The target is FliS, a flagellar export chaperone from Nitrospirota, and the chain modelled may be only one domain of it: MQTATLNHQPEGMVSDRVKIVTMLYDGAINFIIKAKEKLEVGDTVGKTHFIKKTSAIVTELANSLNMDGGEIAINLKNLYDFVLERLIKAEINNSMDALNDAEKVMEILRGSWQEMQEVKQV
The binder is an antibody Fv, VH followed by VL, and this is the version it started from: VH: EVQLQQSGAELVRPGALVKLSCKASGFNFKLWFIHWVKQRPEQGLELIGWILAGTGMTIYDPKFQDKASITADTSSNTAYLQLSSLTSEDTAVYYCARQDSATLDYWGQGTTLTVSS VL: DIKMTQSPSSMSASLGESVTITCKASRDISNKLSWYQQKPWKSPKTLIYYANKLQDGVPSRFSGSGSGQDYSLTISSLESDDTATYYCLQTLLSPFTFGSGTKLELK

A model of the two together, with the target as the first chain:
């Protein structure tokens, strides 16, 4: 159990936002994986469905950024916009490579987010 | 401040290989896109490709797929452009530039490459 | 890949005049377009991003417009400092692509 050593930020509202962002990353990655599965079997309608779900999550993450947060916020915006660009490419070209790129960046963001929560609380 | 400092001019022979460098400072290099741009004398800007520094992920314009190799070293905050099988067509100024979500917001000073027989 | 058709390739104009440079994309790029100014022997400098947003420190006599496939850069009240080559860049899809450039000279 990590609750005592993982450390919330001091109060519960910050902790809830952290959990919500984690769920959004996990959801986006899951929908990318499902889009890849649909593409592999030639289900273009299913692929587009899961691309749209992924795009909605990443757009929400991008819109939730506080751009007064300096370079980190600009960098996150840049990475979210890259994922959205790769999702457009995947939809237009049925590109497995673009879905793999999107997944890779979301996994990196997920890992960086998780590390930040764990390391700074120990 | 954000800076991209490029390596000095190169004079090389046809058929050779060259590696140009672009050293970044003033930002968190490893999660930023670095582009390489070619400009031949009296000609326009051509985008070669980019790297997402800490990941090694690259995309190239198809025109440069077999000519260019872009790498990065996050321990030195340096991006590299390697050009192979050089010809007079490769004589150009080469720029590196950082991408934000909207634009190429910071540019290096350029490196002149001259391929001379 | 998205092709950018920029025109004209060169132009001459007098001080105080207004000029317009155009870029046409081979598909809708949803305002993912930026404009750059490059003076001789210098690195390019951003003027406009997201089709119509002025970069900090750029004079308001520069403006961008357009949507879909068709975009324009307008320079009003030309000054001698505006002698340069201008480029558009699409940033909708990698690989990103530049227009061919417009060389602006003052008479």
């Amino acid at each position: 159990m990590q609750t005592a050593t993982l450390n919330h930020q001091p109060e519960g509202m910050v902790s809830d936002r952290v959990k919500i962002v984690t769920m959004l990353y996990d959801g986006a990655i899951n929908f990318i994986i499902k889009a890849k599965e649909k593409l592999e079997v030639g289900d273009t309608v299913g692929k587009t469905h899961f691309i749209k779900k992924t795009s909605a999550i990443v757009t929400e993450l991008a819109n939730s950024l506080n751009m007064d947060g300096g370079e980190i916020a600009i960098n996150l915006k840049n990475l979210y916009d890259f994922v959205l660009e790769r999702l457009i490419k995947a939809e237009i070209n049925n590109s497995m490579d673009a879905l793999n790129d999107a997944e890779k960046v979301m996994e990196i963001l997920r890992g960086s987010w998780q590390e930040m929560q764990e390391v700074k609380q120990v | 401040e954000v800076q991209l400092q490029q390596s000095g001019a190169e004079l090389v022979r046809p058929g050779a290989l060259v590696k140009l460098s672009c050293k970044a400072s003033g930002f968190n290099f490893k999660l930023w896109f670095i582009h390489w741009v070619k400009q031949r004398p009296e000609q326009g800007l051509e985008l070669i490709g980019w790297i997402l520094a800490g990941t090694g992920m690259t995309i190239y314009d198809p025109k440069f797929q077999d000519k260019a190799s872009i790498t990065a070293d996050t321990s030195s905050n340096t991006a590299y452009l390697q050009l192979s099988s050089l010809t007079s067509e490769d004589t150009a100024v080469y720029y590196c530039a950082r991408q934000d979500s909207a634009t190429l917001d910071y540019w290096g000073q350029g490196t002149t490459l001259t391929v001379s027989s | 890949d998205i092709k950018m058709t920029q025109s004209p390739s060169s132009m001459s104009a007098s001080l105080g005049e207004s000029v317009t440079i155009t870029c046409k994309a081979s598909r809708d790029i949803s305002n993912k377009l930026s404009w750059y100014q490059q003076k001789p022997w210098k690195s390019p400098k951003t003027l406009i991003y997201y089709a119509n947003k002025l970069q900090d420190g750029v004079p308001s006599r520069f403006s961008g417009s357009g949507s879909g496939q068709d975009y324009s850069l307008t320079i009003s009240s030309l000054e001698s400092d505006d002698t340069a080559t201008y480029y558009c860049l699409q940033t909708l899809l990698s690989p990103f692509t530049f227009g061919s450039g417009t060389k602006l000279e003052l008479k």

Numbering simply runs along each chain, so it won't match the usual antibody schemes. Nothing described here was ever made or put in an assay; the structures and the effects on binding are all computed. FliS is best known for holding flagellin subunits until they are exported.

The site is a helical surface running from FliS Glu71 to Met116. It has a greasy center (Ile74, Leu79, Phe82, Val105, Ile108) with charges scattered around it: acidic Glu71, Asp81, Glu85 and Asp101, basic Lys77, Arg86, Lys89 and Lys104. In the starting model VH did most of the work. Trp32, Phe33, Trp50, Leu52 and Met57 covered the greasy part, VH Arg98 formed a salt bridge with FliS Glu71, and the backbones of VH Leu31, Gln99 and Ser101 hydrogen-bonded to FliS Asn75 or Asn78. VL contributed Leu93 and Ser94, both at FliS Glu85.

Each mutant below was compared with the best design up to that point, which I'll call the reference.

The first mutant carried threonine 55 to aspartate in VH, in CDR-H2. Modelled in complex with FliS, it was seemingly a much weaker binder, so the starting design stayed the reference. Thr55 had rested against FliS Ile108, while the position of the new side chain could not be modelled reliably. My inference is that a full negative charge suits a greasy neighbor like Ile108 poorly.

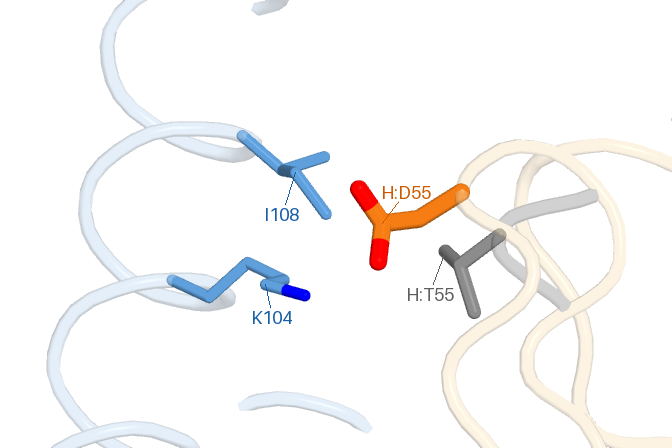
Close-up of threonine 55 to aspartate in VH, with the old side chain in gray, the new one in orange and FliS Lys104 and Ile108 in blue. Each close-up shows one of several predicted models, with close polar atoms joined by dashes; the text counts only contacts that most of the models share.

Next came glutamine 99 to glutamate in VH, in CDR-H3. Grafting it onto the reference loosened the predicted grip on FliS by a wide margin, and it was dropped. Gln99 hydrogen-bonded to FliS Asn78 through its backbone, which the substitution doesn't alter directly. The mutant's own contacts couldn't be placed with any certainty, so the added negative charge is a suspect and no more.

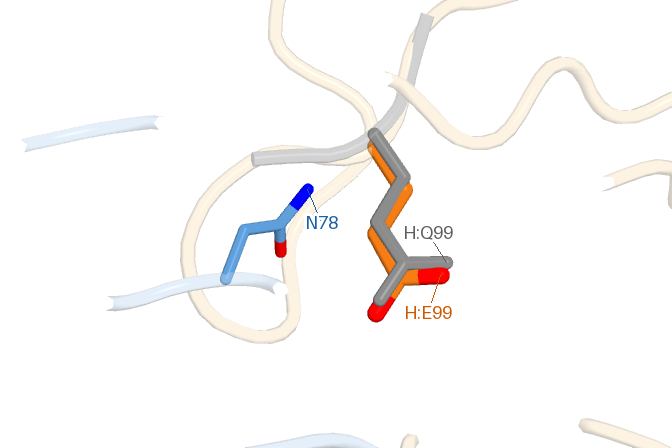
Close-up of glutamine 99 to glutamate in VH, laid onto the earlier design's pose, with FliS Asn78 drawn.

Then glycine 54 to alanine in VH, next door to Thr55 in CDR-H2. It seemed that this mutant bound FliS more strongly than the reference, and it became the new reference. Gly54 had no steady contact with the target, whereas Ala54 reached FliS Ile108. A small nonpolar methyl group against a nonpolar isoleucine is a sensible match, and probably accounts for some of the predicted gain.

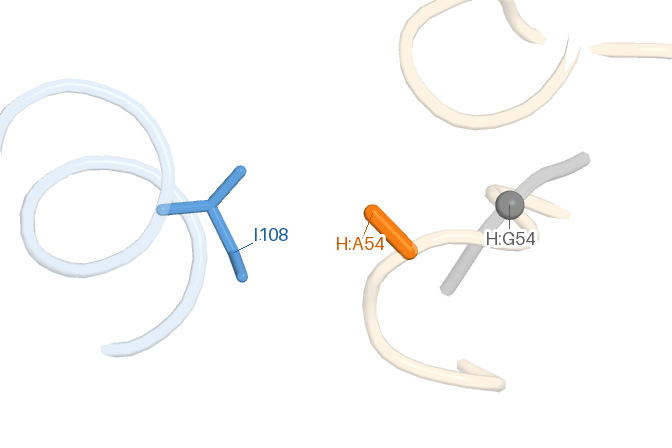
Close-up of glycine 54 to alanine in VH, with FliS Ile108 drawn.

The following mutant combined three substitutions: threonine 55 to alanine and glutamine 99 to leucine in VH, plus leucine 93 to aspartate in CDR-L3 of VL. Triple substitution against FliS: strongly unfavorable, by prediction, and the reference didn't change. Beforehand, VH Thr55 touched FliS Lys104 and Ile108, the Gln99 backbone held Asn78, and VL Leu93 lay against Glu85. None of the three new side chains could be placed reliably, so this result alone can't say which one did the damage.

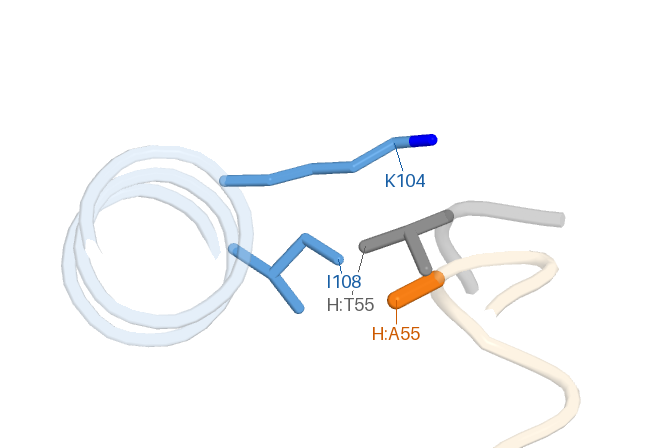
Close-up of threonine 55 to alanine in VH, one of the three substitutions in this mutant, with FliS Lys104 and Ile108 drawn.

Another triple mutant kept threonine 55 to alanine in VH and leucine 93 to aspartate in VL, but paired them with serine 101 to leucine in VH, leaving Gln99 alone. Modelled with FliS, it was seemingly a stronger binder than the reference, and all three substitutions were carried forward. VH Leu101 now lay against FliS Met67, Ile74 and Lys77, with its backbone hydrogen-bonded to Asn78; Ser101 had touched only Lys77 and Asn78. VL Asp93 gained a salt bridge with FliS Lys89 but sat near acidic Glu85, and VH Ala55 kept only slight contact with Lys104 and Ile108. The extra greasy contact from Leu101 is a plausible contributor, though the three were never separated. The comparison with the previous triple does cast suspicion on leucine at VH 99.

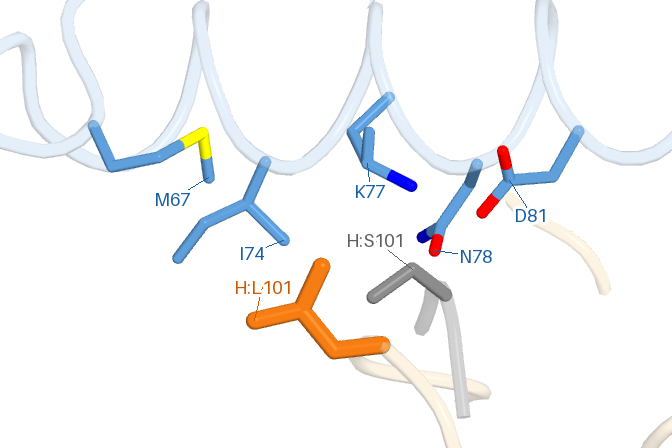
Close-up of serine 101 to leucine in VH, one of the three substitutions in this mutant, with FliS Met67, Ile74, Lys77, Asn78 and Asp81 drawn.

Leucine 52 to valine in VH, in CDR-H2, was a modest change on paper. Grafted onto the reference, it loosened the predicted grip on FliS severely, and it was not kept. Leu52 had nestled against FliS Leu79, and the valine could not be placed with confidence. Valine is just as greasy but smaller, so it may simply fill the space less well.

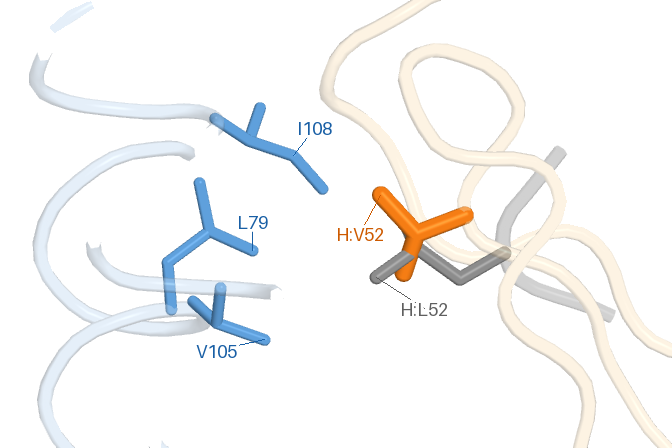
Close-up of leucine 52 to valine in VH, with FliS Leu79, Val105 and Ile108 drawn.

Aspartate 105 to lysine in VH, toward the end of CDR-H3, came next. It seemed that this mutant bound FliS far more strongly than the reference, and it took over as the reference. Neither Asp105 nor Lys105 had a steady contact with the target. Elsewhere, VL Asp93 picked up a salt bridge with FliS Arg86, while VH Asp100 ended up near Glu71, acid beside acid. Those shifts don't really explain so large a predicted gain, and I'd leave the cause open.

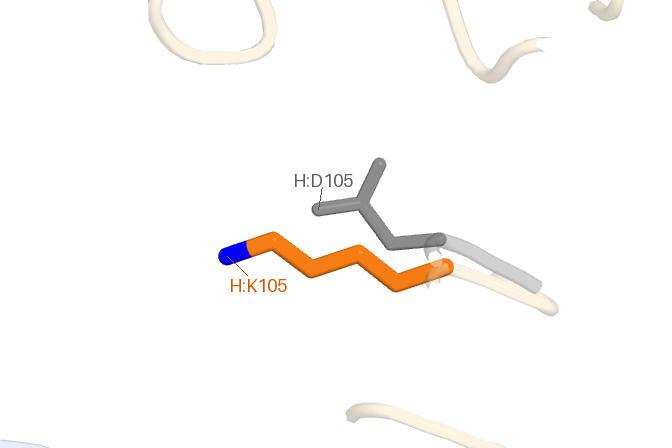
Close-up of aspartate 105 to lysine in VH, where no FliS residue is close enough to be drawn.

At the neighboring position, tyrosine 106 to arginine in VH was tried. Tyrosine 106 to arginine against FliS: no real effect predicted, so the reference stood. Tyr106 had only grazed FliS Glu71, while Arg106 formed a salt bridge with it. In the same model, VL Asp93 lost its salt bridge with FliS Arg86. One ionic contact gained and another lost may have roughly cancelled, especially as VH Arg98 already paired with Glu71.

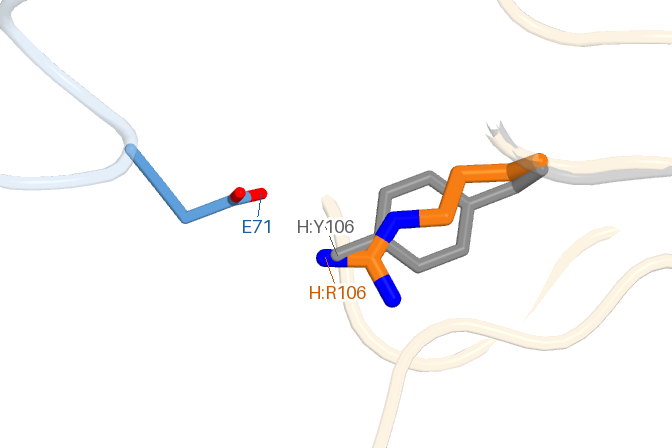
Close-up of tyrosine 106 to arginine in VH, with FliS Glu71 drawn.

Phenylalanine 27 to valine in VH sat at the start of CDR-H1, at the edge of the interface. Modelled in complex with FliS, this mutant was seemingly a much weaker binder, and the reference was retained. Residue 27 itself had little contact with the target before or after. The neighbors moved more: VH Leu31 lost its backbone hydrogen bond to FliS Asn75 and its contact with Met116, and Trp32 came away from Glu71. New contacts, including a salt bridge from VH Lys30 to FliS Glu115, evidently didn't compensate. Perhaps the bulky aromatic ring helps keep the loop in shape.

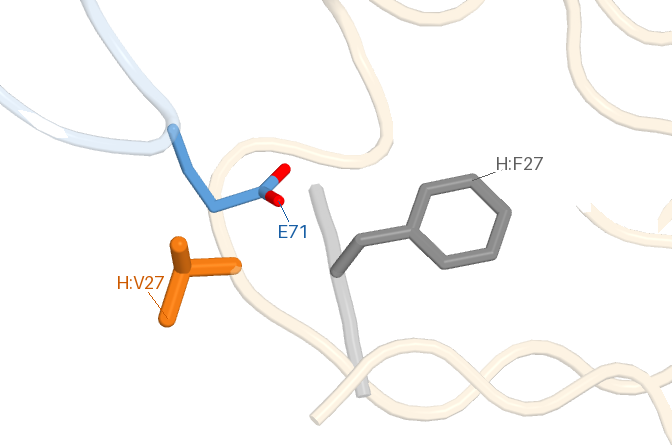
Close-up of phenylalanine 27 to valine in VH, with FliS Glu71 drawn.

The same residue was also changed from phenylalanine 27 to leucine. Grafting that onto the reference again loosened the predicted grip on FliS by a large amount, and it was discarded. Leu27 just brushed FliS Asn75. VH Leu31 again lost its backbone hydrogen bond to Asn75, and Trp32 lost its contacts with Glu71 and Ile74. Leucine is larger than valine but still not aromatic, which fits the idea that the ring matters here.

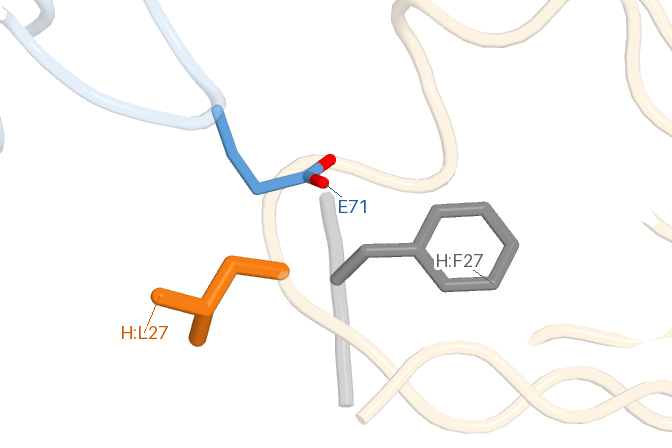
Close-up of phenylalanine 27 to leucine in VH, with FliS Glu71 drawn.

Arginine 98 to lysine in VH, in CDR-H3, kept the positive charge. It seemed that the mutant bound FliS less strongly than the reference, which therefore stayed put. Arg98 had a salt bridge with FliS Glu71, and Lys98 made no steady contact with the target at all. Charge alone was apparently not enough; losing that ionic pair probably cost affinity.

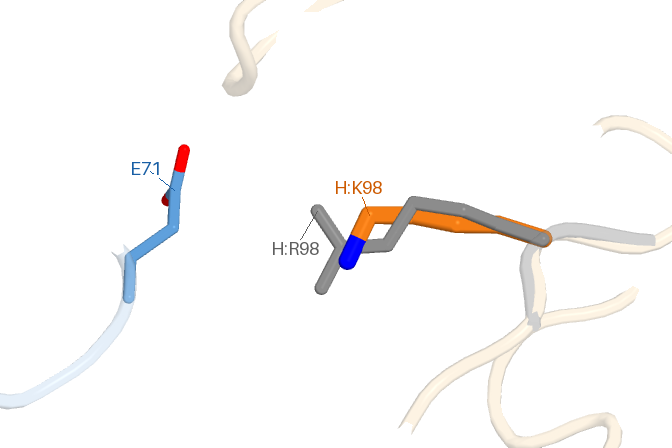
Close-up of arginine 98 to lysine in VH, with FliS Glu71 drawn.

In VL, aspartate 93 to leucine put back the residue the antibody had started with. Aspartate 93 to leucine against FliS: about neutral, as predicted, and the reference kept its aspartate. Asp93 had salt bridges with FliS Arg86 and Lys89 but was uncomfortably near Glu85. Leu93 gave up both bridges, rested against Glu85, and was joined there by a backbone hydrogen bond from VL Ser94. The two arrangements look like a fair trade, so Asp93 probably wasn't a major source of the earlier gain.

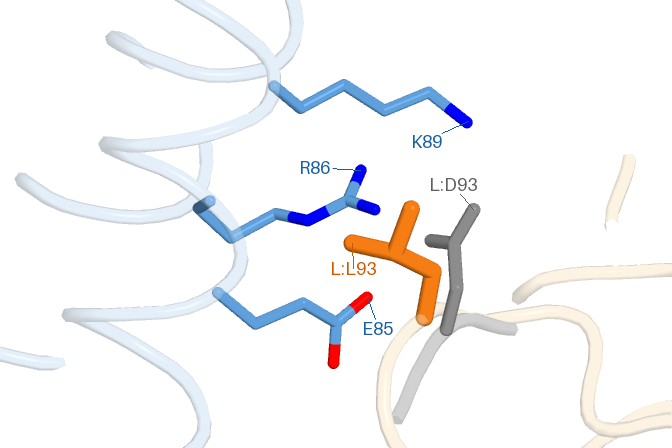
Close-up of aspartate 93 to leucine in VL, with FliS Glu85, Arg86 and Lys89 drawn.

Back at VH 98, arginine 98 to phenylalanine removed the charge altogether. Modelled against FliS, this mutant was seemingly a far weaker binder, and the reference didn't move. Phe98 found no steady contact with the target, so the salt bridge with FliS Glu71 was gone, and VH Trp32 also lost its hydrogen bond to Asn75. An uncharged ring can't replace arginine's ionic pairing with an acid, which likely explains part of the loss.

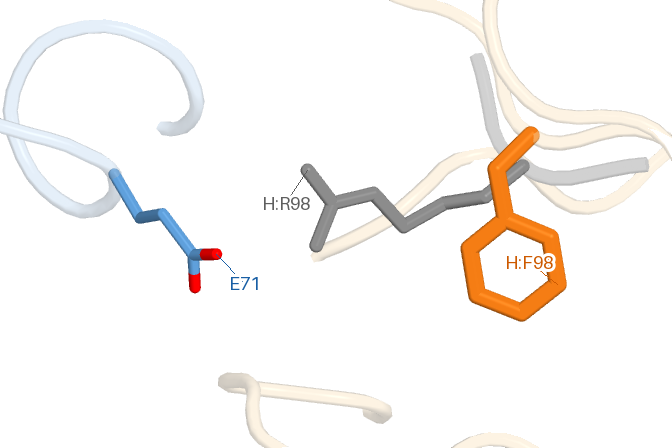
Close-up of arginine 98 to phenylalanine in VH, with FliS Glu71 drawn.

One more triple mutant combined leucine 52 to phenylalanine and aspartate 100 to asparagine in VH with serine 94 to asparagine in VL. Grafted onto the reference, the set left the predicted grip on FliS about where it was, and it wasn't adopted. VH Phe52 touched FliS Val105 and Ile108 as well as Leu79. VH Asn100 stayed against Ile74 without Asp100's awkward closeness to Glu71, and VL Asn94 made only glancing contact with Phe82 and Glu85. Against that, VL Asp93 lost its salt bridge with Arg86. Gains and losses may have balanced, but the individual effects can't be separated.

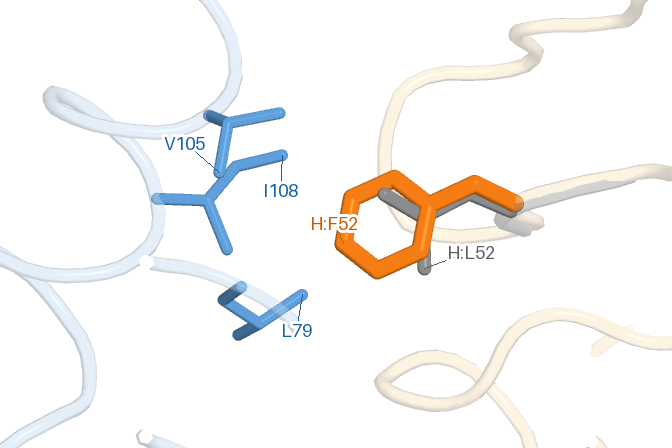
Close-up of leucine 52 to phenylalanine in VH, one of the three substitutions in this mutant, with FliS Leu79, Val105 and Ile108 drawn.

The best design overall was therefore the aspartate 105 to lysine mutant, which also carried alanine 54, alanine 55 and leucine 101 in VH and aspartate 93 in VL. It was predicted to bind far more strongly than the starting antibody: VH: EVQLQQSGAELVRPGALVKLSCKASGFNFKLWFIHWVKQRPEQGLELIGWILAAAGMTIYDPKFQDKASITADTSSNTAYLQLSSLTSEDTAVYYCARQDLATLKYWGQGTTLTVSS VL: DIKMTQSPSSMSASLGESVTITCKASRDISNKLSWYQQKPWKSPKTLIYYANKLQDGVPSRFSGSGSGQDYSLTISSLESDDTATYYCLQTLDSPFTFGSGTKLELK

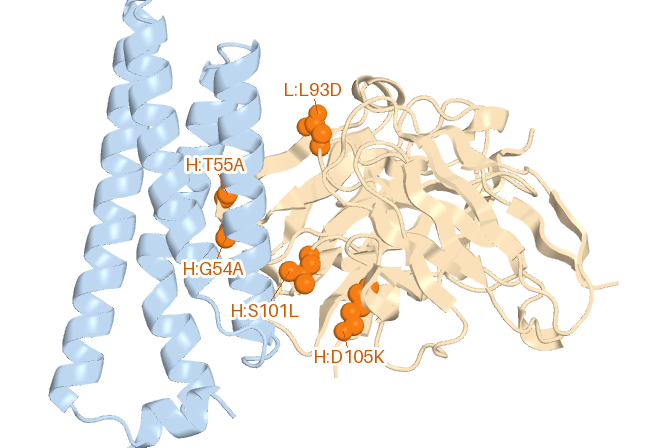
The whole final complex, with FliS in pale blue, the antibody in pale orange and the side chains that differ from the start shown as orange spheres.

So what does this FliS surface want? The predictions favor a greasy VH center. Leucine at VH 52 suited Leu79, valine was much worse, and phenylalanine was tolerated in company with two other changes. Trp32, Phe33, Trp50 and Met57 covered the rest of that patch, but they were never varied, so their importance is inferred from contacts only. At VH 54, a small nonpolar alanine beat glycine beside Ile108. At VH 55, avoid aspartate; alanine was acceptable within a winning combination.

Around the rim, keep arginine at VH 98 for Glu71, since neither lysine nor phenylalanine replaced it. Keep glutamine at VH 99: glutamate was much worse, and leucine is under suspicion from a combined mutant. Keep phenylalanine at VH 27, which seems to matter through its neighbors more than through direct contact. Leucine at VH 101 looks promising near Ile74 and Lys77, though its share of the credit is unproven. Lysine is strongly favored over aspartate at VH 105, for reasons the contacts don't show. VL 93 appears forgiving, with aspartate and leucine about equal. And an extra salt bridge isn't automatically a gain, as arginine at VH 106 showed.